# Fitting a minibinder to a DUF2935 helical surface

How do you cover an oily patch on a protein when it is interlaced with charges? That is the problem our target, a DUF2935 domain-containing protein from the Terrabacteria group, sets for us. Its helices present leucines, valines and tyrosines right beside acidic and basic side chains, so a partner has to negotiate shape and charge together.

The target: MVNEVEEYLRVLKYLKNSQVPPTFHELHHHLVWLLDASGHAGAINDNLDQTEKRLKEVSDTYRRHFEDFYLKAVEMTGYLRTNLESFPALSRMNNDVSLEIRLFMGFLEELEELELSEQALGSFAPLMADHMYREECYYLTKVAQSARTELPECDPGKPRTQREE

Our starting binder, a helical protein of 77 residues: MSKEEFSELLAKIAKEFIYMSVIDLFIFADIFPFSKEYIEKVEEAIEIAEEILEKNGEEVDSRIKEYLEKLKRRARR

Modelled complex:
């Protein structure tokens, strides 16, 4: 299992050598970033006050959905043993995951705007929500790259404070 | 978009994303109880990012370099 910092190190080593990182199969990105996304949703749930029942339920629902997607991705790696590099169930999963991640990114924007970062989540919550948003955007970018589909409209290298409206 | 333009775009995105994310993780390490193994990997990522900055200053935003220097001063206390 590759966590996000191991993925960062892999990419950085290519960049250090002035090389473009190789494109991996989208299941690689699902295995890295779905578990990470579930962790993000869990951390949000853990940091919300008990009186924030709606937001805690929403974040817990995202956590469970990303865990379910992760387990599906693990199961699908078995299909690669049969040389099925692309199949309808994978394309559907890519679409379903992309939709759920985009919804989660909207939730992250809501949290940042609702002053939960200033009052309910503590002093570092705005940076945390922005960090999570950028990682999800990067995940969608890598899925689009691997599946050869349309790139998302977000920019993972641009902090929210620099994303003009 | 040509294959070359697409590859260049993705390399730029990865560079900008990873530099910012590694800085975030370094900040979080002062706040969250990360394992020693995880912190060591974050520090390794920082070192590599600094090497890339030193090799190619024109491709790396000077604001990122300044921010990393500020973080290093805070870590020393």
């Amino acid at each position: 299992m590759v966590n996000e910092v191991e993925e960062y190190l892999r990419v950085l080593k290519y960049l250090k050598n002035s090389q473009v990182p190789p494109t991996f199969h989208e299941l690689h990105h699902h295995l890295v970033w779905l578990l990470d996304a579930s962790g993000h949703a869990g951390a949000i749930n853990d940091n919300l006050d008990q009186t924030e029942k709606r937001l805690k339920e929403v974040s817990d629902t995202y956590r469970r959905h990303f865990e379910d997607f992760y387990l599906k991705a693990v199961e699908m790696t078995g299909y690669l043993r049969t040389n099925l590099e692309s199949f309808p169930a994978l394309s559907r999963m890519n679409n379903d995951v992309s939709l759920e991640i985009r919804l989660f990114m909207g939730f992250l924007e809501e949290l940042e705007e609702l002053e939960l970062s200033e009052q309910a989540l503590g002093s570092f919550a705005p940076l945390m929500a922005d960090h999570m948003y950028r990682e999800e955007c990067y995940y969608l970018t890598k899925v689009a790259q691997s599946a050869r589909t349309e790139l998302p409209e977000c920019d993972p290298g641009k902090p929210r404070t620099q994303r003009e409206e | 978009m040509s294959k070359e333009e697409f590859s260049e775009l993705l390399a730029k995105i990865a560079k900008e994303f990873i530099y910012m994310s590694v800085i975030d993780l370094f900040i979080f390490a002062d706040i969250f109880p990360f394992s020693k193994e995880y912190i060591e990997k974050v520090e390794e990522a920082i070192e590599i990012a600094e090497e890339i900055l030193e090799k190619n200053g024109e491709e790396v935003d000077s604001r990122i370099k300044e921010y990393l220097e500020k973080l290093k001063r805070r870590a020393r206390r």

Every complex I describe is a model, and every binding outcome is a prediction drawn from such models, with nothing measured. Each round mutates the binder and compares the result with the working design, the best one so far.

## The binder's first helix and target His131

We begin with Ile18 to Leu and Asp24 to Asn. Ile18 rests against target Tyr8, Val11 and Leu12, while Asp24 hydrogen-bonds to target His131 and forms a salt bridge with Arg134. The variant's predicted affinity is lower than the starting design's. Leucine keeps the same neighbors, but asparagine retains only packing against His131. The lost polar bonds may be the cost, though the two mutations are not tested separately.

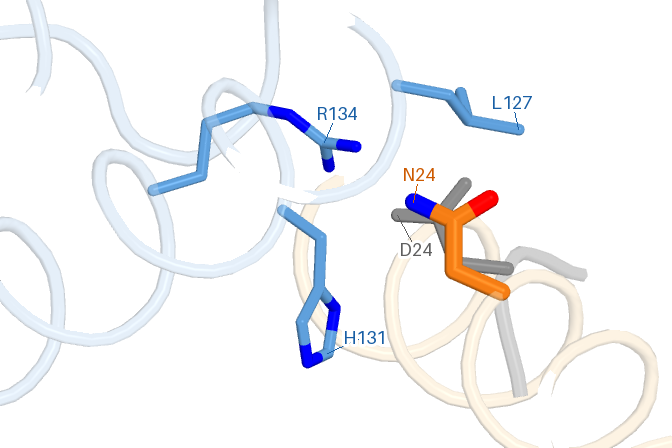
Binder Asp24 to Asn near target Leu127, His131 and Arg134, with the old side chain gray, the new one orange and target residues blue. These views use one predicted model apiece and draw its polar contacts as dashes; the text follows the consensus of the predictions, so the two can differ.

Next come Leu10 to Arg, Met20 to Leu and Ile23 to Thr. Met20 only grazes target Arg134, and the other two have no lasting partner. The predicted consequence is greatly strengthened binding, and this becomes the working design.

The binder shifts its pose. Arg10 hydrogen-bonds to target Ser18 and the backbone of Leu15, Leu20 settles against target Tyr8, His131 and Glu135, and Thr23 hydrogen-bonds to His131. Underused positions now take part, which plausibly explains the gain, though no single mutation can claim it.

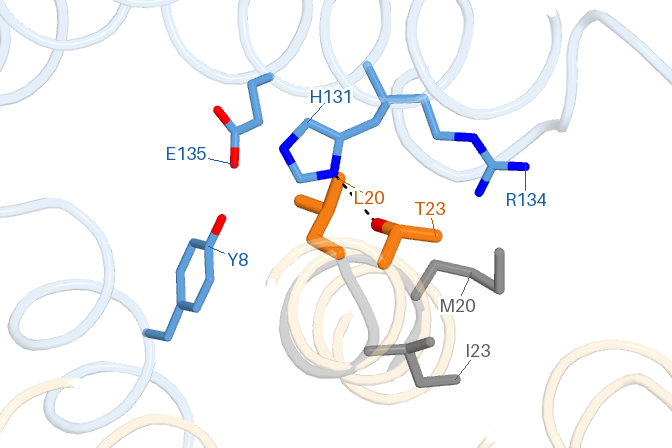
Binder Met20 to Leu and Ile23 to Thr near target Tyr8, His131, Arg134 and Glu135, with the old binder laid onto the new pose.

Now take Tyr19 to Lys with Asp24 to Ser. In this pose, Tyr19 lies against target Leu127, His131 and Arg134 and hydrogen-bonds to Asp130, while Asp24 sits near target Glu4 and Glu135. This binder is predicted to fall far short of the working design. Lys19 finds no stable partner, and Ser24 hardly reaches the target. I suspect the loss of tyrosine, which offers both a broad ring and a hydroxyl.

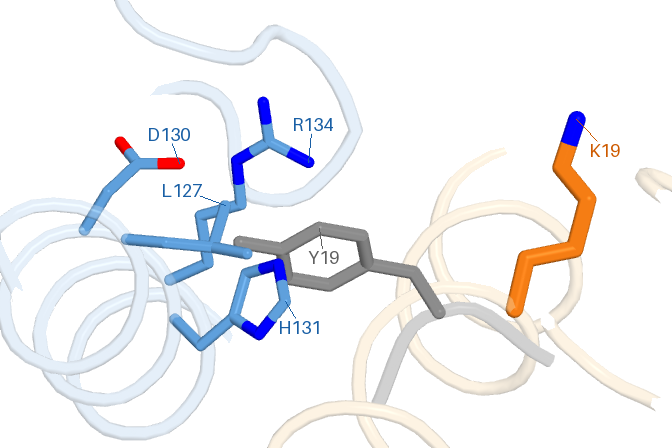
Binder Tyr19 to Lys near target Leu127, Asp130, His131 and Arg134.

The next round combines Phe6 to Leu, Asp24 to Gln and Glu43 to Ala. Phe6 spans target Leu15, Ser18, Gln19 and Val20, Asp24 faces the same glutamates, and Glu43 makes no regular contact. Predicted affinity is much lower. Gln24 gains a hydrogen bond to target His131 and Ala43 stays uninvolved, but Leu6 reaches only Ser18. The smaller side chain probably leaves too much of that patch uncovered.

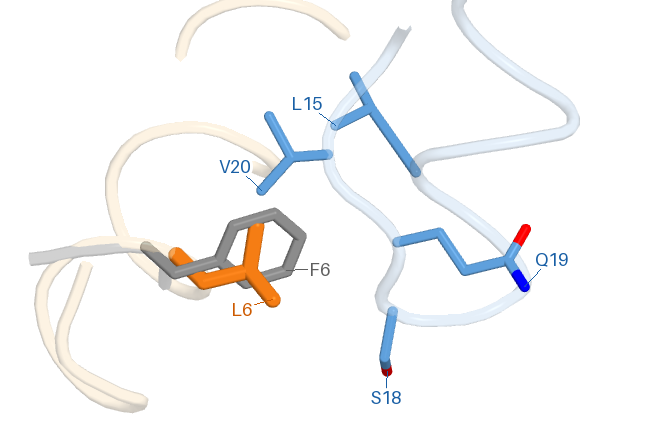
Binder Phe6 to Leu near target Leu15, Ser18, Gln19 and Val20.

## The hydrophobic patch around target Tyr8 and Leu12

Consider Phe17 to Met, alone. The phenylalanine nestles among target Tyr8, Val11, Leu12 and Tyr138. In the model, this weakens binding, and we keep the working design. Methionine touches the same residues, so those contacts do not explain the drop. Perhaps its flexible chain costs more to hold in place.

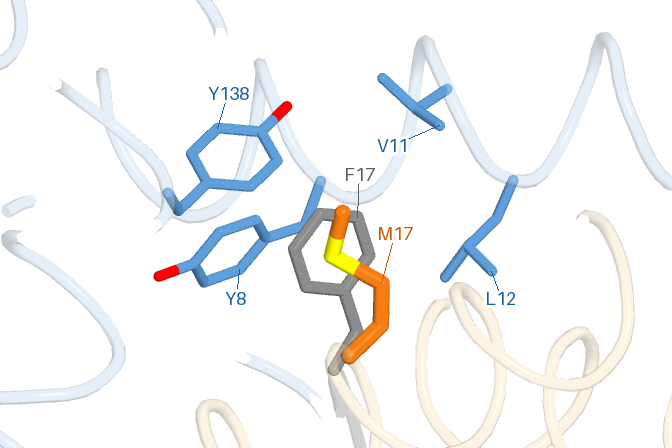
Binder Phe17 to Met among target Tyr8, Val11, Leu12 and Tyr138.

On the binder's second helix, we try Ala49 to Val, where the alanine meets target Leu12. This binder is expected to underperform the working design by a wide margin. Valine still touches Leu12, but the pose moves, and binder Arg10 loses its hydrogen bonds to target Leu15 and Ser18. The likely reading is that the helices approach too closely here to admit extra methyl groups.

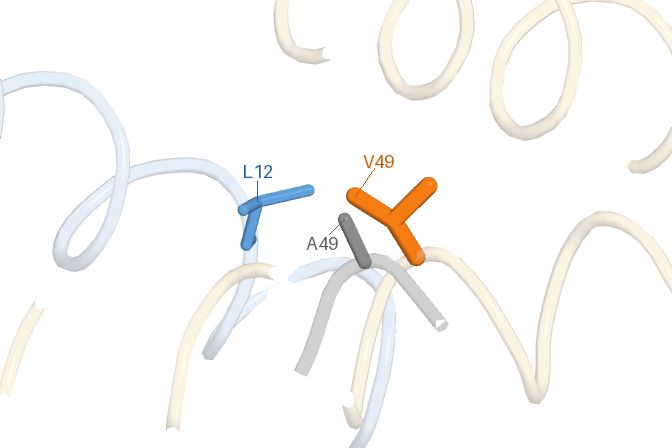
Binder Ala49 to Val beside target Leu12.

What about Leu20 to Ile? The leucine sits against target Tyr8, His131 and Glu135. Computed affinity comes out far below the working design's. Isoleucine has the same atoms and keeps the same partners, so we must infer a matter of shape. It branches right next to the backbone, which may fit this spot poorly and is less favorable in a helix.

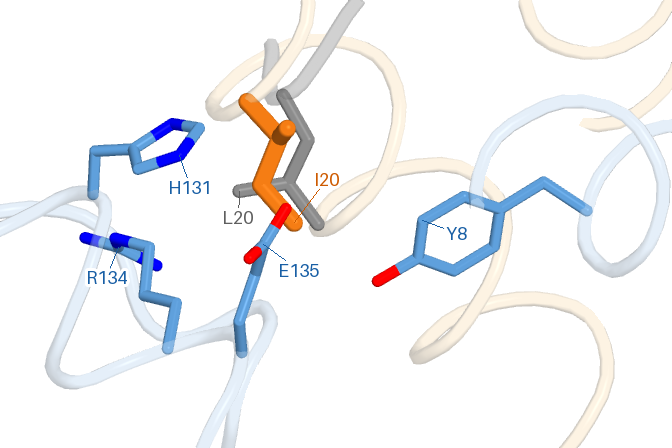
Binder Leu20 to Ile near target Tyr8, His131, Arg134 and Glu135.

We return to the second helix with Val42 to Trp, Glu44 to Val and Ile48 to Gln. Val42 touches target Val5, Glu44 lies along target Leu9 and pairs with Lys13, and Ile48 covers target Leu12, Lys13 and Lys16. The predicted result is greatly weakened binding. The model cannot place this binder reliably, so I have no new contacts to report. Added bulk, a removed charge and a lost hydrophobic side chain could each contribute.

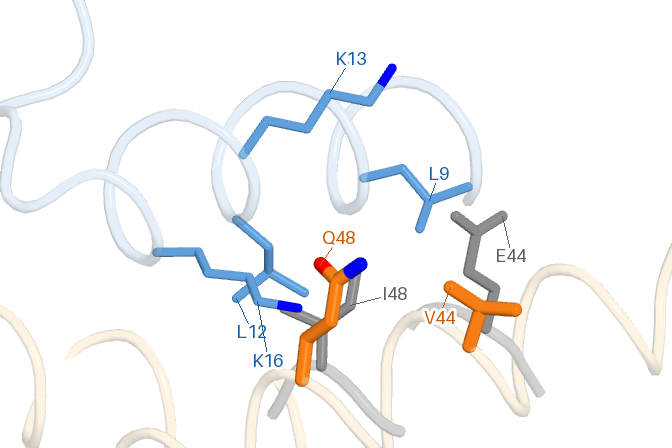
Binder Ile48 to Gln and Glu44 to Val near target Leu9, Leu12, Lys13 and Lys16.

## The central site and its charged rim

Now we make Asp24 to Lys on its own. The aspartate still sits close to the like charges of target Glu4 and Glu135. This binder is predicted to outperform the working design, and it takes over that role. Lysine forms salt bridges with those glutamates and lays its chain against target Val5, Tyr8 and His131. Repulsion appears to have become attraction, and with only one mutation, the credit is clear.

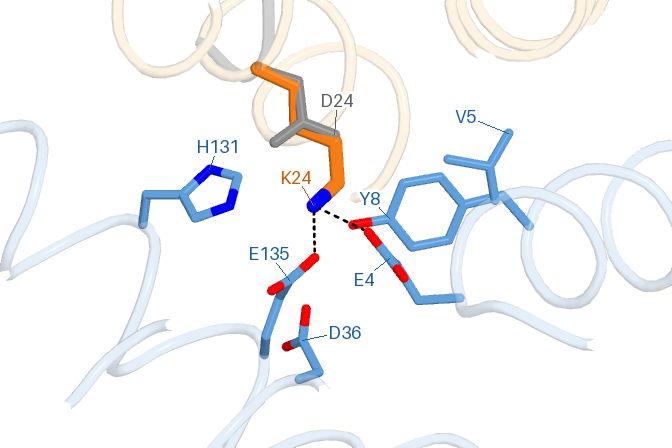
Binder Asp24 to Lys among target Glu4, Val5, Tyr8, Asp36, His131 and Glu135.

Then come Lys12 to Asn and Phe17 to Leu. Lys12 forms a salt bridge with target Asp155, and Phe17 occupies its pocket of target Tyr8, Val11, Leu12 and Tyr138. Predicted affinity is similar, so the working design stays. Asn12 lets go of the target, while Leu17 keeps the ring's neighbors. Unless the effects cancel, neither that salt bridge nor an aromatic ring at 17 seems essential.

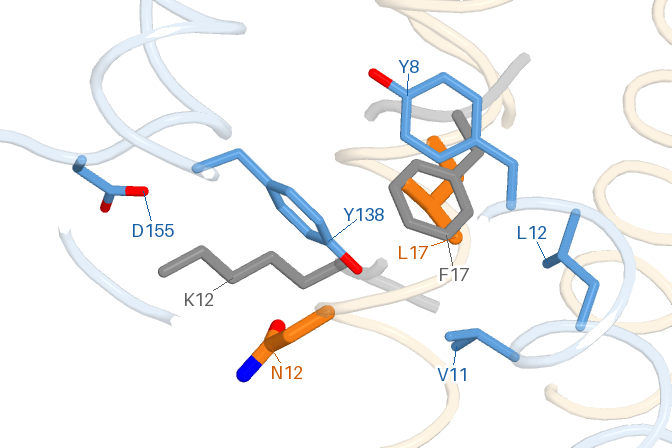
Binder Phe17 to Leu and Lys12 to Asn, with target Tyr8, Val11, Leu12, Tyr138 and Asp155.

Next we combine Arg10 to Leu, Leu20 to Phe and Arg63 to Val. Arg10 hydrogen-bonds to target Leu15 and Ser18, Leu20 contacts target Tyr8, His131, Arg134 and Glu135, and Arg63 lies near the like charge of Arg134. The modeled consequence is preserved binding, and we carry none of these forward.

Leu10 keeps only packing against Leu15, Phe20 trades His131 for target Tyr138, and Val63 is out of contact. Relief of repulsion may offset the lost hydrogen bonds, and position 20 apparently has room for a ring.

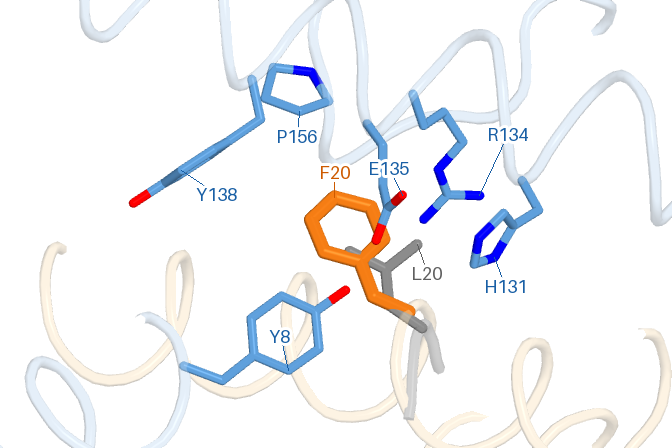
Binder Leu20 to Phe near target Tyr8, His131, Arg134, Glu135, Tyr138 and Pro156.

Now for Phe28 to Tyr and Glu44 to Phe. Phe28 leans on target Met128, His131 and Met132, and Glu44 contacts target Leu9 and Lys13. We get a binder expected to bind less well than the working design. Tyr28 keeps the same partners, and Phe44 holds Leu9 but cannot form the salt bridge to Lys13. That loss is a plausible cause, though a hydroxyl among methionines could also hurt.

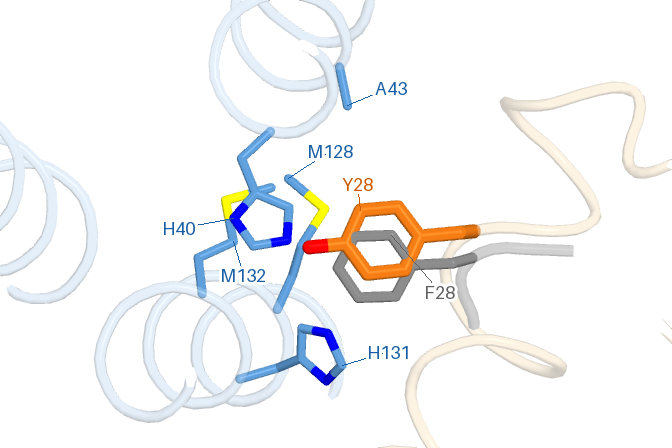
Binder Phe28 to Tyr near target His40, Ala43, Met128, His131 and Met132.

We pair Phe17 to Ile with Phe26 to Leu. Phe17 again starts among target Tyr8, Val11, Leu12 and Tyr138, while Phe26 has no consistent contact. Predicted affinity is higher, and both mutations enter the working design.

Ile17 gives up Tyr138, which binder Leu20 now reaches, and Leu26 just brushes target Leu127. Binder Thr23 adds packing against target His131, while Arg10 loses its hydrogen bonds. A compact side chain at 17 may let the helix seat better, but we cannot separate the two mutations.

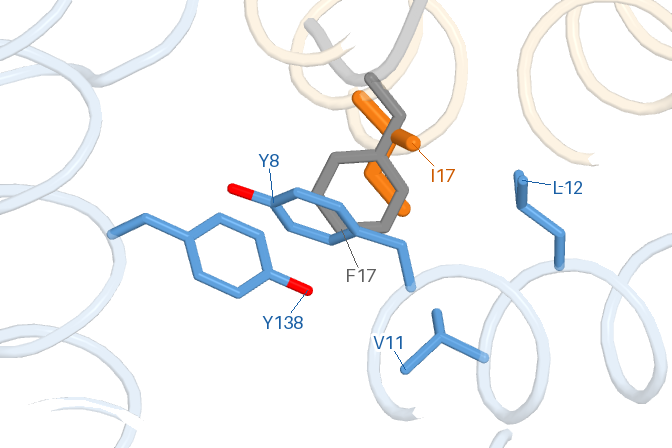
Binder Phe17 to Ile near target Tyr8, Val11, Leu12 and Tyr138.

## The second helix and the flanks of the site

Take Val42 to Leu, where the valine touches target Val5. The model predicts essentially unchanged binding, and the working design stands. Leucine likewise contacts only Val5, so the extra carbon seems to be tolerated without finding anything new to cover.

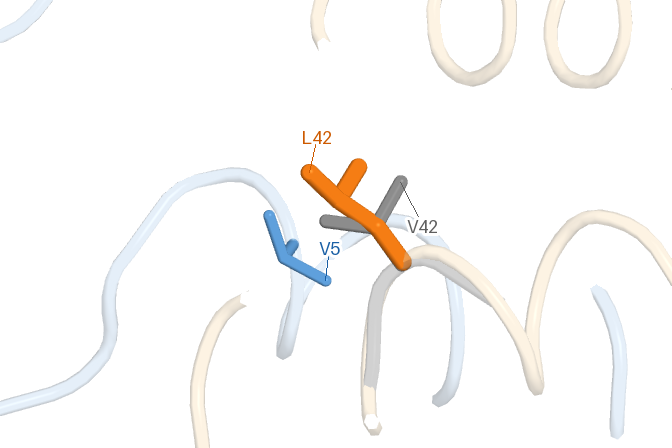
Binder Val42 to Leu beside target Val5.

The next round brings Met1 to Trp, Ile27 to Met and Ala45 to Leu. Met1 rests on target Val20, Ile27 on target Leu127, Met128 and His131, and Ala45 on target Leu9. This binder is predicted to trail the working design by a long way. Trp1 scarcely meets Val20, Met27 loses Leu127, and Leu45 contacts target Leu12 instead of Leu9. Crowding at 45 is one candidate, but packing changes at all three sites.

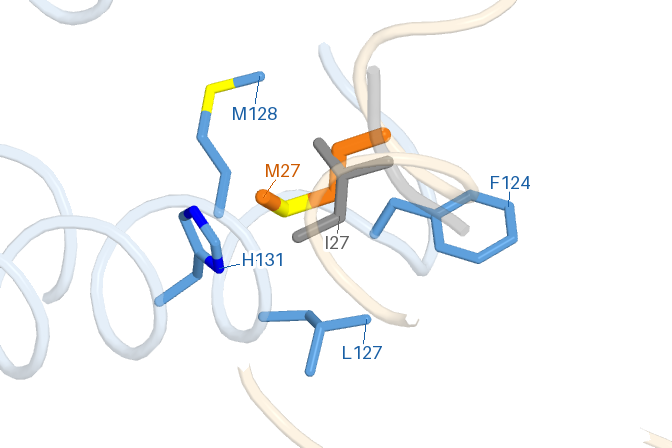
Binder Ile27 to Met near target Phe124, Leu127, Met128 and His131.

We try Arg10 to Val, Ile48 to Tyr and Tyr67 to Ile. Arg10 lies against target Leu15, Ile48 against target Leu12, Lys13 and Lys16, and Tyr67, on the third helix, against target Leu127. Computed affinity is lower. Val10 hardly reaches Leu15, Ile67 loses contact, and Tyr48 leaves the lysines to sit on target Leu9 and Leu12. Binder Glu44 also loses its salt bridge, so the damage may be spread across the interface.

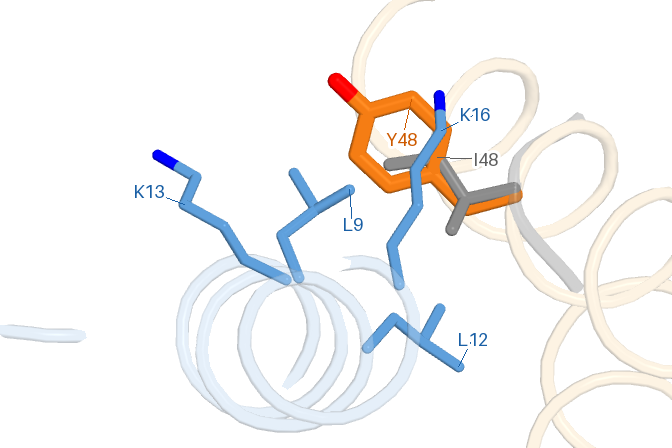
Binder Ile48 to Tyr near target Leu9, Leu12, Lys13 and Lys16.

Now we make Thr23 to Ile and Arg63 to Asn. Thr23 touches target Leu127 and hydrogen-bonds to His131, while Arg63 only skims target Glu164 and Glu165. The expected consequence is weaker binding. Ile23 still touches His131 but has no hydroxyl to offer it, and Asn63 is out of contact. Since the arginine was so loosely engaged, the threonine is probably the greater loss.

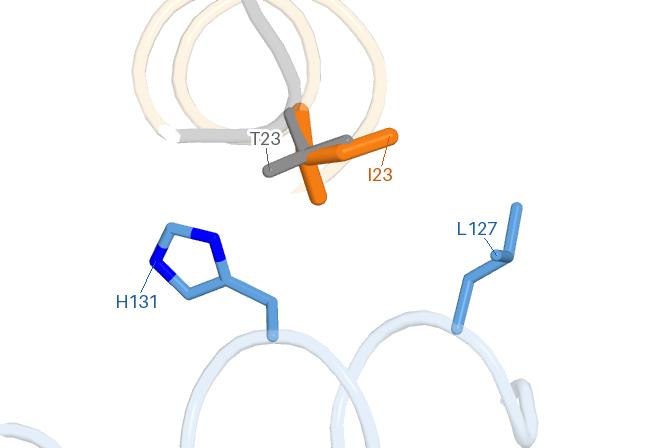
Binder Thr23 to Ile beside target Leu127 and His131.

Consider Ala45 to Trp, by itself. The alanine sits against target Leu9. This binder is predicted to perform far worse than the working design. Tryptophan reaches both Leu9 and Leu12, yet along the binder's first helix, Met1 loses target Val20 and Phe6 loses target Leu15 and Ser18. The ring probably acts as a wedge, which would also fit the result with leucine here.

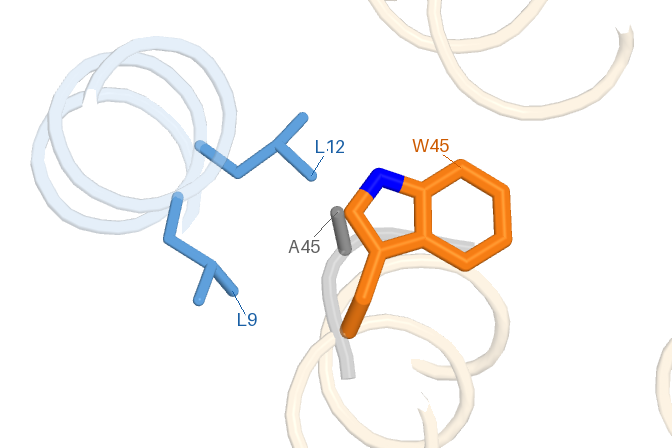
Binder Ala45 to Trp against target Leu9 and Leu12.

## The interface as a whole

The best design carries Leu10 to Arg, Phe17 to Ile, Met20 to Leu, Ile23 to Thr, Asp24 to Lys and Phe26 to Leu. It is predicted to bind far better than the starting design, and its interface is modeled with confidence.

Its sequence: MSKEEFSELRAKIAKEIIYLSVTKLLIFADIFPFSKEYIEKVEEAIEIAEEILEKNGEEVDSRIKEYLEKLKRRARR

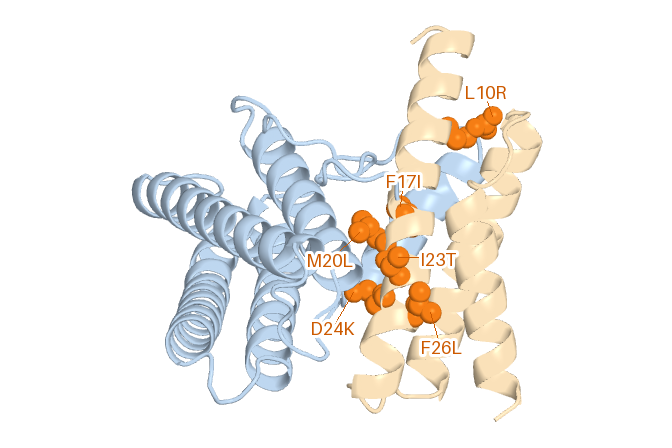
The whole final complex, with the target pale blue, the binder pale orange and side chains that differ from the start as orange spheres.

So what does this target want? The predictions favor hydrophobic side chains around its Tyr8, with isoleucine at binder position 17 and leucine at 20. Leucine at 17 and phenylalanine at 20 appear tolerable, whereas methionine at 17 and isoleucine at 20 are best avoided. They also favor a positive charge at binder position 24, where lysine pairs with target Glu4, Asp36 and Glu135.

The evidence from combined mutations is less direct, but it supports keeping binder Phe6 over the target's Leu15-to-Val20 patch, Tyr19 by target Asp130, a hydroxyl at 23 for target His131, and hydrophobic Ile27 and Phe28 against target Met128.

On the binder's second helix, the models favor an acid at 44 for target Lys13, isoleucine at 48, a modest aliphatic side chain at 42, and alanine at 45 and 49. Avoid bulk at those alanines, where a larger side chain appears to disturb the fit of the whole binder.